# Nanobody design review: HicB-like antitoxin

The target was a bacterial HicB-like antitoxin of toxin-antitoxin system domain-containing protein.

Target sequence: MNENYIYPIKIKKEEGVFLITFPDFPEQMTEAEEESGVIRSAQEVLALCIIENEEQGIENPEPSMESALELEKGEKIVYVHVWMPYFRTITKEIYVKKTLTIPQRLDLLAKEKNINFSAVLVNGLKQELGLIDVQQQALDLARELRQELERFRTVREAFEKDRNTD

Starting nanobody (VHH), numbered sequentially along the chain: QVQLVESGGGLVQAGGTLKLSCAASGSISSFNAMAWYRQAPGKQRELVASITILGSTDYADSVKGRFTISKDNAENTLYLRMNSLKPEDTAVYYCKARASIGGRSYPYWGQGTQVTVSS

Predicted structure:
């Protein structure tokens, strides 16, 4: 995953707002109510597009060169830097602090095994609320196992092929 | 079809608090930006607060520190919490959203809700 991206945006003032379009993500459009909000609004859309492509395993496009861009009347080009660690953080679920009491024996045993208390609590709550996709988890594990077996089989076949030809 | 419906307005004494709501008929996560505007009698409509897709906010100087814009994607609702209300805040408050349809950006406005602050 890359941490830094730079993409051009097109900006046009229209009907009291600043319209923003994205040459490298052409189905995307956004706006800012004032000029001071243009860069942040653009960064957010770019970051969301980048995150979506990463999640789907799609490569992000190379940024368009200014010379390849066509401008309509009143449009301006600005290059926008997106620092992904920030945007990945703010798109994650916000965590709240909860103070709880548990039996001392469980506390000691969990600490010995280096258990993440917050992770266990979140998963337990998701289960009680019916928010865990058990079937998807199983499909993900099966896919991972198939990938490991395919890597192993490919290595074995290459090794056996070398032995037979030599 | 997008519809925006404001609620929560009313009469309040100076120094009081109100919370405005704007219910949307589509997922608010599909809107490019959302904002609250207001229009006092005899004045032009003015921007009060705006919020970006990821929650970055901006405020008019006259309301900074007193008003808070927020949104709840799960409840499909935009909010404006107004504290320390002044008679000068008396206006019709409008919810605004913009969405892209067919490569064009379209504004959607609510019907407005009256806020009256008595001295």
């Amino acid at each position: 995953m890359n941490e830094n991206y730079i993409y051009p945006i097109k900006i046009k003032k229209e009907e009291g707002v600043f319209l923003i379009t994205f040459p490298d993500f052409p189905e995307q459009m956004t706006e800012a109510e004032e000029e001071s909000g243009v860069i942040r609004s653009a960064q957010e859309v770019l970051a969301l597009c980048i995150i979506e492509n990463e999640e789907q395993g799609i490569e992000n496009p190379e940024p368009s060169m200014e010379s390849a861009l066509e401008l309509e009347k009143g449009e301006k080009i600005v290059y926008v830097h997106v620092w992904m660690p920030y945007f990945r953080t703010i798109t994650k679920e916000i965590y709240v602090k909860k103070t709880l009491t548990i039996p001392q024996r469980l506390d000691l045993l969990a600490k010995e095994k280096n258990i993440n208390f917050s992770a266990v609590l979140v998963n337990g709550l998701k289960q009680e609320l019916g928010l865990i996709d058990v079937q998807q988890q199983a499909l993900d594990l099966a896919r991972e196992l198939r990938q490991e077996l395919e890597r192993f089989r490919t290595v074995r076949e290459a090794f056996e092929k070398d032995r037979n030809t030599d | 079809q997008v519809q925006l419906v404001e609620s929560g307005g009313g009469l309040v004494q100076a120094g009081g608090t109100l919370k405005l709501s704007c219910a949307a008929s589509g997922s608010i996560s599909s809107f490019n930006a959302m904002a609250w505007y207001r229009q006092a009698p005899g004045k032009q409509r003015e921007l009060v607060a705006s919020i970006t897709i990821l929650g970055s906010t901006d405020y008019a100087d006259s309301v900074k520190g007193r008003f808070t814009i927020s949104k709840d994607n799960a409840e499909n609702t935009l909010y404006l919490r107004m504290n320390s209300l002044k008679p000068e805040d008396t206006a019709v408050y409008y919810c605004k959203a913009r969405a892209s349809i067919g490569g064009r950006s379209y504004p959607y406005w609510g019907q407005g809700t009256q806020v009256t602050v008595s001295s």

All structures and binding effects described here were predicted by a model, and none was measured experimentally.

## T52S and I101L

In the binder, CDR2 Thr52 packed against and hydrogen-bonded to target Glu44, while CDR3 Ile101 had no lasting contact. The candidate came out behind the starting sequence in the prediction. Ser52 kept the hydrogen bond but lost the packing, and binder Asn32 lost its bond to target Glu31. Threonine's missing methyl group may have contributed.

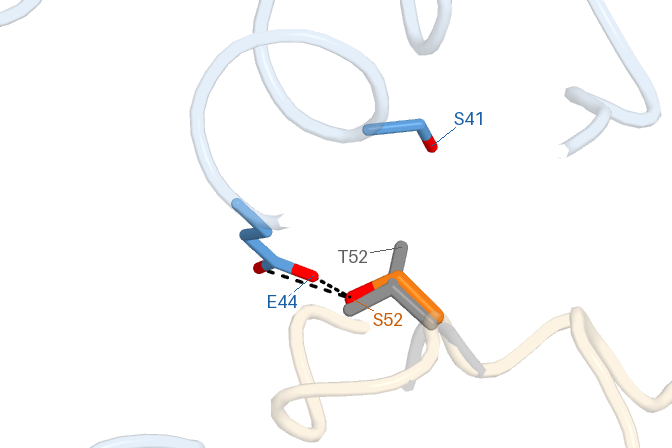
T52S near target Ser41 and Glu44, with the old binder overlaid on the new pose (old side chain gray, new orange, target blue). The close-ups each come from a single predicted structure, whose polar contacts are dashed; the text goes by what most predictions agree on, which may be fewer bonds.

## A33R

Binder Ala33, in CDR1, only grazed target Glu31. Predicted binding was improved, and this candidate became the parent sequence. Arg33 hydrogen-bonded to target Ser41 and the backbones of Glu31 and Gly37, and packed against Ala32. Its length and positive charge probably suited this acidic region. The shifted pose also relieved a close approach between binder Asp58 and the like-charged target Glu34.

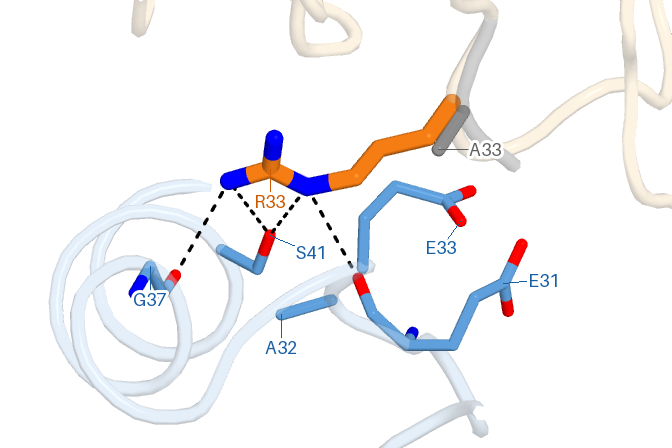
A33R with target Glu31, Ala32, Gly37 and Ser41, the old binder overlaid on the new pose.

## S29A and S56G

Binder Ser29, in CDR1, had no stable partner, whereas CDR2 Ser56 rested against target Arg40. The modelled interface deteriorated. Ala29 remained unengaged, and Gly56 only brushed target Arg40 and Glu44. Glycine may have cost packing and loosened the loop, although its effect was not isolated.

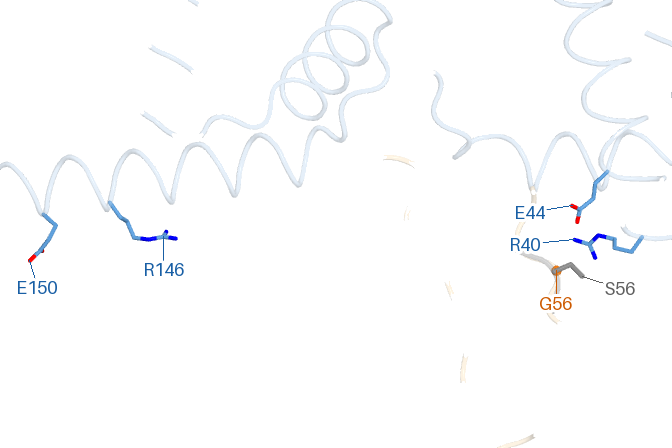
S56G beside target Arg40 and Glu44.

## S56G and R98S

Binder Ser56 lay against target Arg40, and the binder's CDR3 Arg98 against target Glu31. Replacing both reduced predicted binding. Gly56 again made little contact, while Ser98 retained packing with Glu31 and added a hydrogen bond. Binder Asn32, however, let go of that glutamate. Removing positive charge beside an acidic surface was a possible further cost.

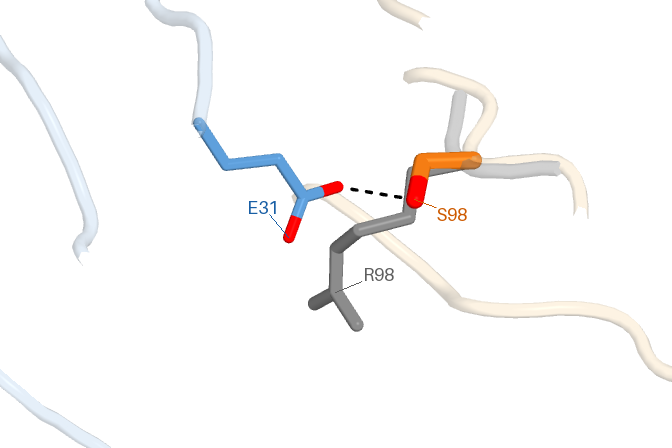
R98S beside target Glu31, the old binder overlaid on the new pose.

## I53T and T57N

In the binder's CDR2, the Ile53 backbone hydrogen-bonded to target Glu44, and Thr57 had no persistent contact. This candidate came out far behind in the prediction. Thr53 lost the backbone bond and merely skimmed target Leu48 and Ile94, while binder Asn32 left target Thr30 and Glu31. A smaller, polar residue may have seated the loop poorly near these hydrophobic side chains, though the unengaged Asn57 could also have mattered.

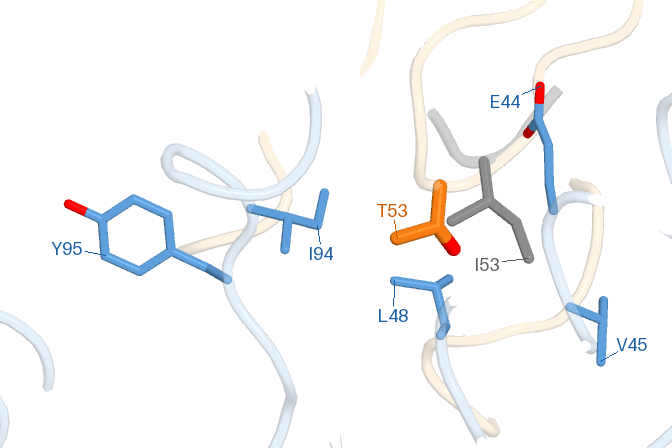
I53T among target Glu44, Val45, Leu48 and Ile94.

## L54F

Binder Leu54, in CDR2, nestled against target Glu44, Phe87, Ile90 and Thr91, its backbone hydrogen-bonded to Glu44. This mutation alone greatly reduced predicted binding. The candidate could not be placed reliably on the target, so its contacts were unknown. The largely hydrophobic patch probably accommodated a branched leucine better than a bulky, rigid ring.

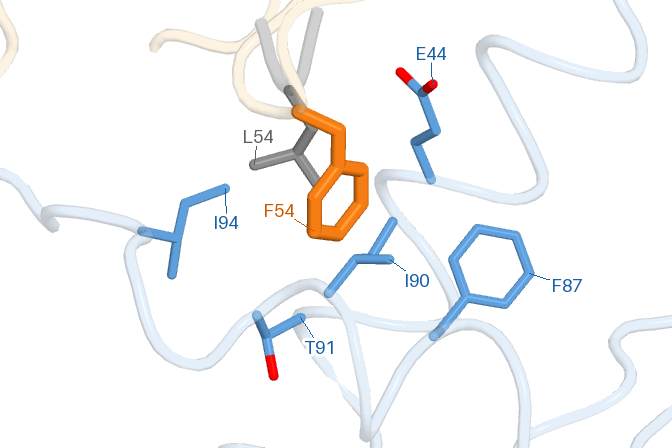
L54F with target Glu44, Phe87, Ile90 and Thr91.

## T52S and G103N

Binder Thr52 packed and hydrogen-bonded at target Glu44, and CDR3 Gly103 lightly touched target Met29. The pair came out behind the parent sequence in the prediction. Ser52 retained only the hydrogen bond, and Asn103 found no partner. Binder Phe31 gained contacts as neighbouring Asn32 lost some. The result again suggested that serine was too small at position 52, without isolating it.

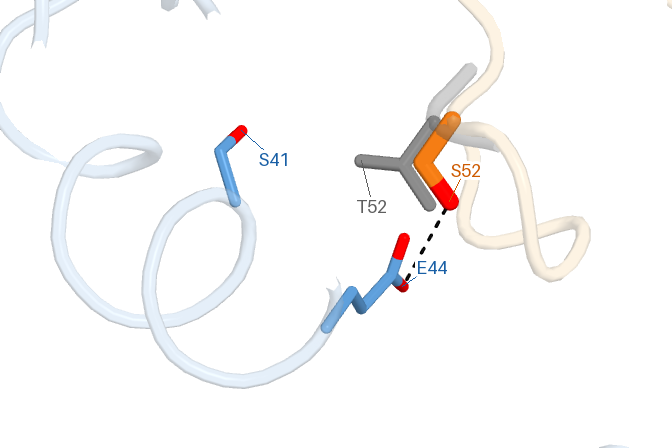
T52S beside target Ser41 and Glu44.

## S29R and T57F

Neither binder Ser29 nor Thr57 contacted the target consistently. With these mutations, the modelled interface deteriorated sharply. The new side chains were also unengaged, but the pose moved, separating binder Asn32 from target Glu31 and breaking the bond from binder Arg33 to target Gly37. Contacts at the mutated positions did not explain the result.

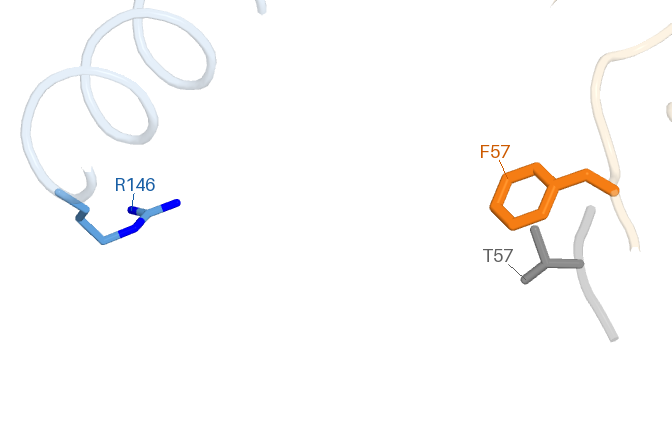
T57F with target Arg146.

## T52Y and I101R

Binder Thr52 held target Glu44 through packing and a hydrogen bond, while Ile101 lacked a regular partner. The candidate came out ahead in the prediction, and both mutations joined A33R in the parent sequence. Tyr52 packed against target Ser41, and Arg101 just reached target Glu27. Binder Asn32 traded target Glu31 for hydrogen bonds to Gln28 and the Met29 backbone, plus packing with Val45. The aromatic ring may have encouraged a better seating, but the mutations' contributions were not separated.

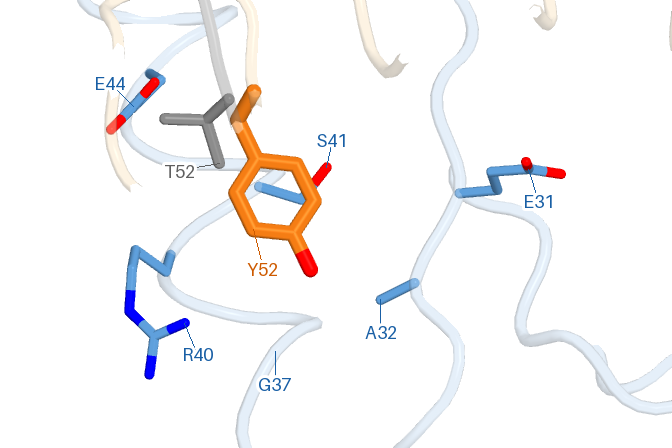
T52Y among target Ala32, Gly37, Arg40, Ser41 and Glu44.

## Y52S

The binder's new Tyr52 leaned on target Ser41. Exchanging it for serine greatly reduced predicted binding. Ser52 hydrogen-bonded to target Glu44, but binder Asn32 lost target Gln28 and Val45, and binder Arg33 lost a salt bridge to target Glu31. This single mutation suggested that the ring's bulk, and the pose it supported, outweighed a small side chain's hydrogen bond.

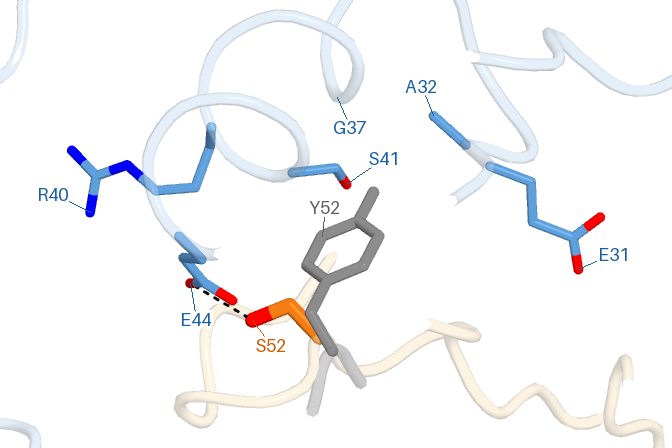
Y52S with target Arg40, Ser41 and Glu44.

## Y52L and L54R

Binder Tyr52 contacted target Ser41, while binder Leu54 met target Glu44, Ile90 and Thr91. The candidate came out far behind in the prediction. No dependable pose emerged. Placing a charge against the hydrophobic patch was a plausible cause, as was losing the tyrosine ring.

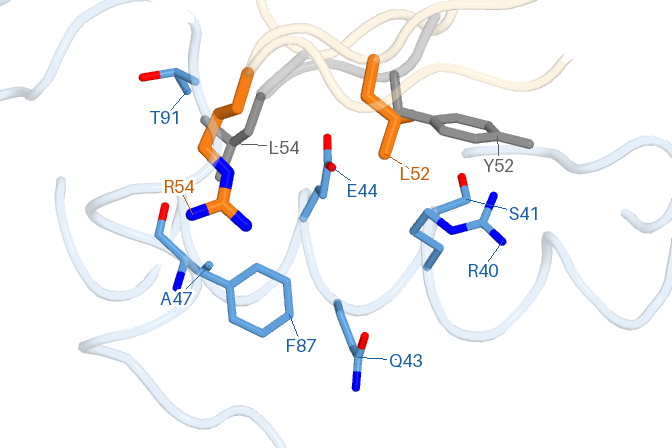
Y52L and L54R overlaid on the earlier pose, with target Ser41, Glu44, Phe87 and Thr91.

## R33A and I53L

By now, binder Arg33 formed salt bridges with target Glu31 and Glu33, and binder Ile53 lay along the target helix at Glu44, Val45 and Leu48. Predicted binding was essentially unchanged, and the parent sequence was retained. Ala33 kept only packing with Glu31, while Leu53 preserved the helix contacts and added a backbone hydrogen bond to Glu44. That bond and fresh packing by binder Ala35, Leu47 and Tyr52 may have offset the lost salt bridges.

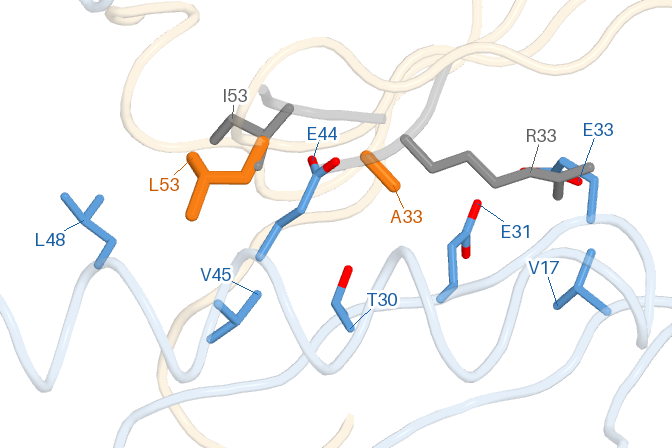
R33A and I53L with target Glu31, Glu33, Glu44, Val45 and Leu48.

## N32D and S56R

The binder's CDR1 Asn32 hydrogen-bonded to target Gln28 and the Met29 backbone and touched Thr30 and Val45. Binder Ser56 now bonded to target Glu44 through both backbone and side chain. The modelled interface deteriorated on replacing them.

Asp32 packed against Met29 and Thr30 without hydrogen bonds, consistent with losing the amide donor. Arg56 bonded to target Ser41 and formed a salt bridge with Glu44, but sat near the positive Arg40. The backbones of binder Leu54 and Gly55 also released Glu44, so either mutation could have been costly.

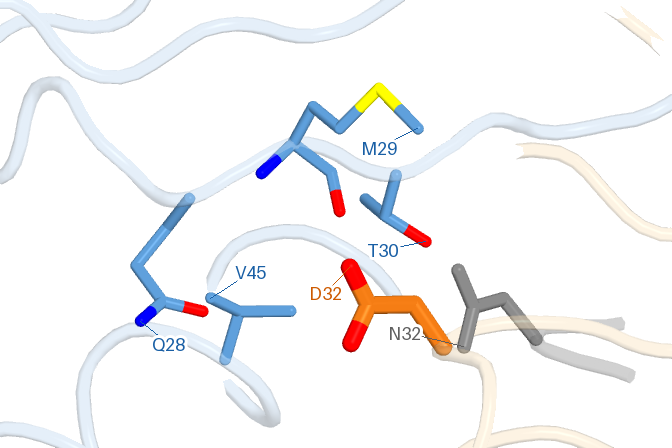
N32D with target Gln28, Met29, Thr30 and Val45.

## R33K and S100R

Binder Arg33 paired with target Glu31 and Glu33, while CDR3 Ser100 touched target Met29 and hydrogen-bonded to its backbone. The modelled interface improved, making this candidate the parent sequence. Lys33 preserved the salt bridges, and Arg100 reached along target Leu48 to form another with Glu52. Binder Arg101 also paired with target Glu27, and binder Ser50 hydrogen-bonded to target Glu33. Broader charge complementarity probably helped, although neither mutation was tested alone.

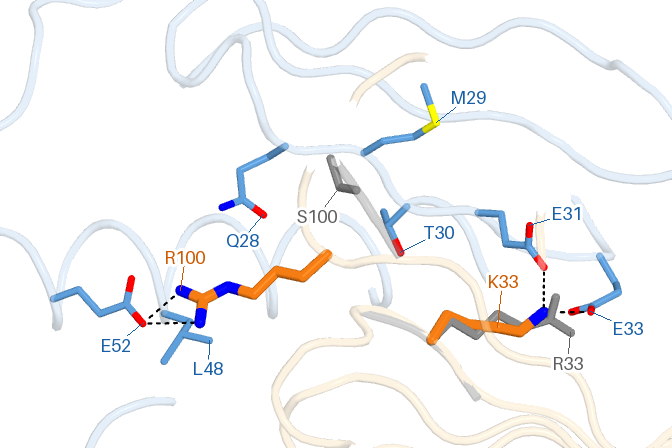
R33K and S100R with target Met29, Glu31, Glu33, Leu48 and Glu52.

## N32T and S56R

Binder Asn32 still hydrogen-bonded to target Gln28 and Met29, and binder Ser56 to target Glu44. Predicted binding was strongly reduced. Thr32 kept the Met29 backbone bond and gained one to target Thr30, but lost Gln28. Arg56 again paired with Glu44 close to target Arg40, while binder Tyr37 and Ser50 lost contacts with target Glu33. Charge repulsion and an altered CDR1 fit may both have contributed.

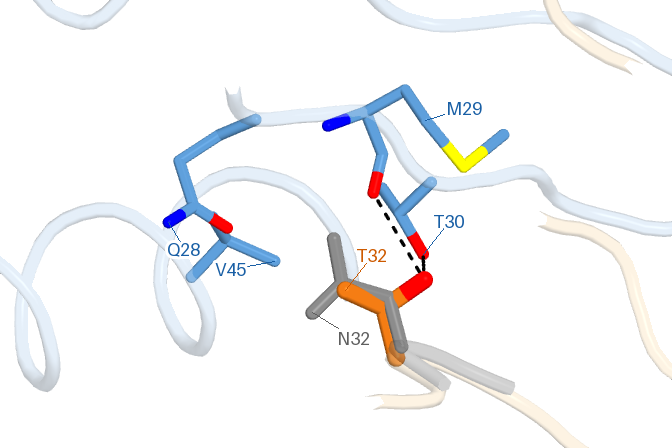
N32T with target Gln28, Met29, Thr30 and Val45, the old binder overlaid on the new pose.

## S29A and S56R

Binder Ser29 remained without a steady partner, while Ser56 hydrogen-bonded to target Glu44. In the prediction, this candidate came out behind. Ala29 added no contact, and Arg56 engaged target Ser41 and Glu44 beside Arg40. Although the pose held, binder Leu54 and Gly55 lost their backbone bonds to Glu44. The new salt bridge apparently could not repay those losses and the nearby like charge.

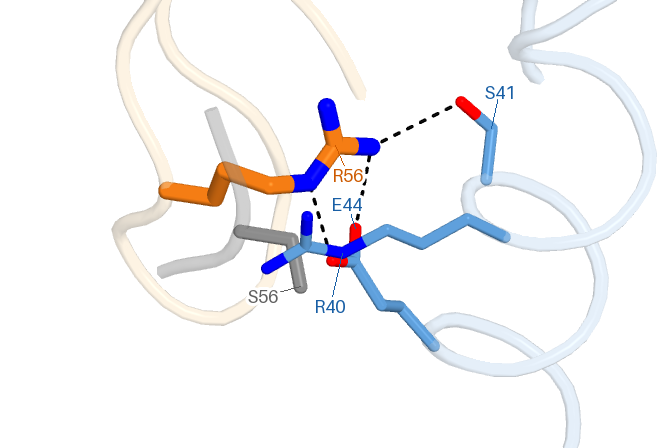
S56R with target Arg40, Ser41 and Glu44.

## G102R

Binder Gly102, in CDR3, shared a backbone-to-backbone hydrogen bond with target Glu27. The mutation left predicted binding about unchanged and was not carried forward. Arg102 kept the bond and added packing against Glu27, suggesting that the backbone mattered more here than the side chain.

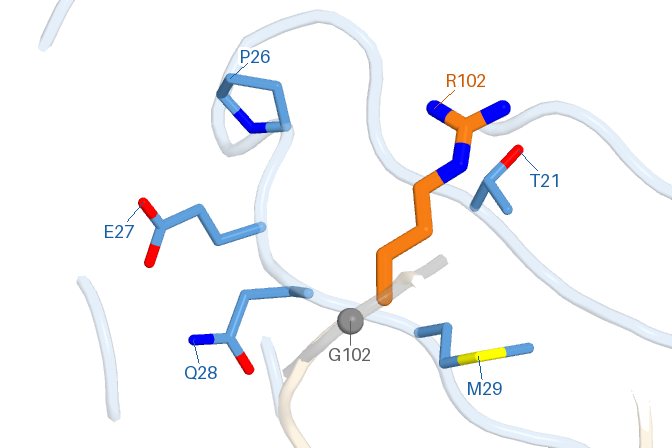
G102R near target Pro26, Glu27 and Gln28, the old binder overlaid on the new pose.

## A33K, T52Y, S100R and I101R together

The best design carried these four mutations. It came out far ahead of the starting nanobody in the prediction, with a confidently modelled interface.

Final sequence: QVQLVESGGGLVQAGGTLKLSCAASGSISSFNKMAWYRQAPGKQRELVASIYILGSTDYADSVKGRFTISKDNAENTLYLRMNSLKPEDTAVYYCKARARRGGRSYPYWGQGTQVTVSS

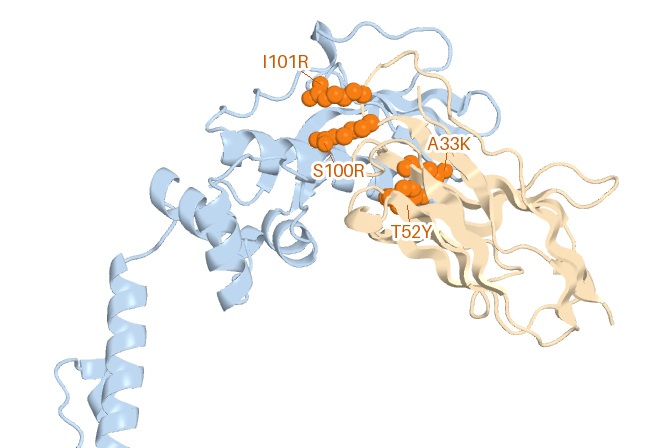
The final complex, with the target pale blue, the binder pale orange and side chains differing from the start as orange spheres.

The predictions favored positive side chains facing the target's glutamates. Binder Lys33 paired with target Glu31 and Glu33, Lys96 and Arg98 with Glu31, Arg100 with Glu52, and Arg101 with Glu27. Position 33 accepted arginine or lysine, and alanine was tolerated alongside I53L. Polar contacts completed this surface, with binder Asn32 bonding to target Gln28 and Met29, and binder Tyr37 and Ser50 to target Glu33.

In the binder's CDR2, the predictions favored a close fit to the target helix: tyrosine at 52, isoleucine or leucine at 53, leucine at 54 and serine at 56. The backbone from 54 to 56 held target Glu44, while binder Asp58 paired with target Arg40.

The clearest binder substitutions to avoid were serine at 52 and phenylalanine at 54, each tested alone. Evidence from paired mutations also weighed against replacing Asn32 or Arg98, threonine at 53, arginine at 54, and glycine or arginine at 56. Changes at 29 and 57 never gained a contact there and appeared only in candidates that fell behind. Added positive charge was favored where it reached an acidic partner while avoiding target Arg40 and preserving the backbone bonds to Glu44.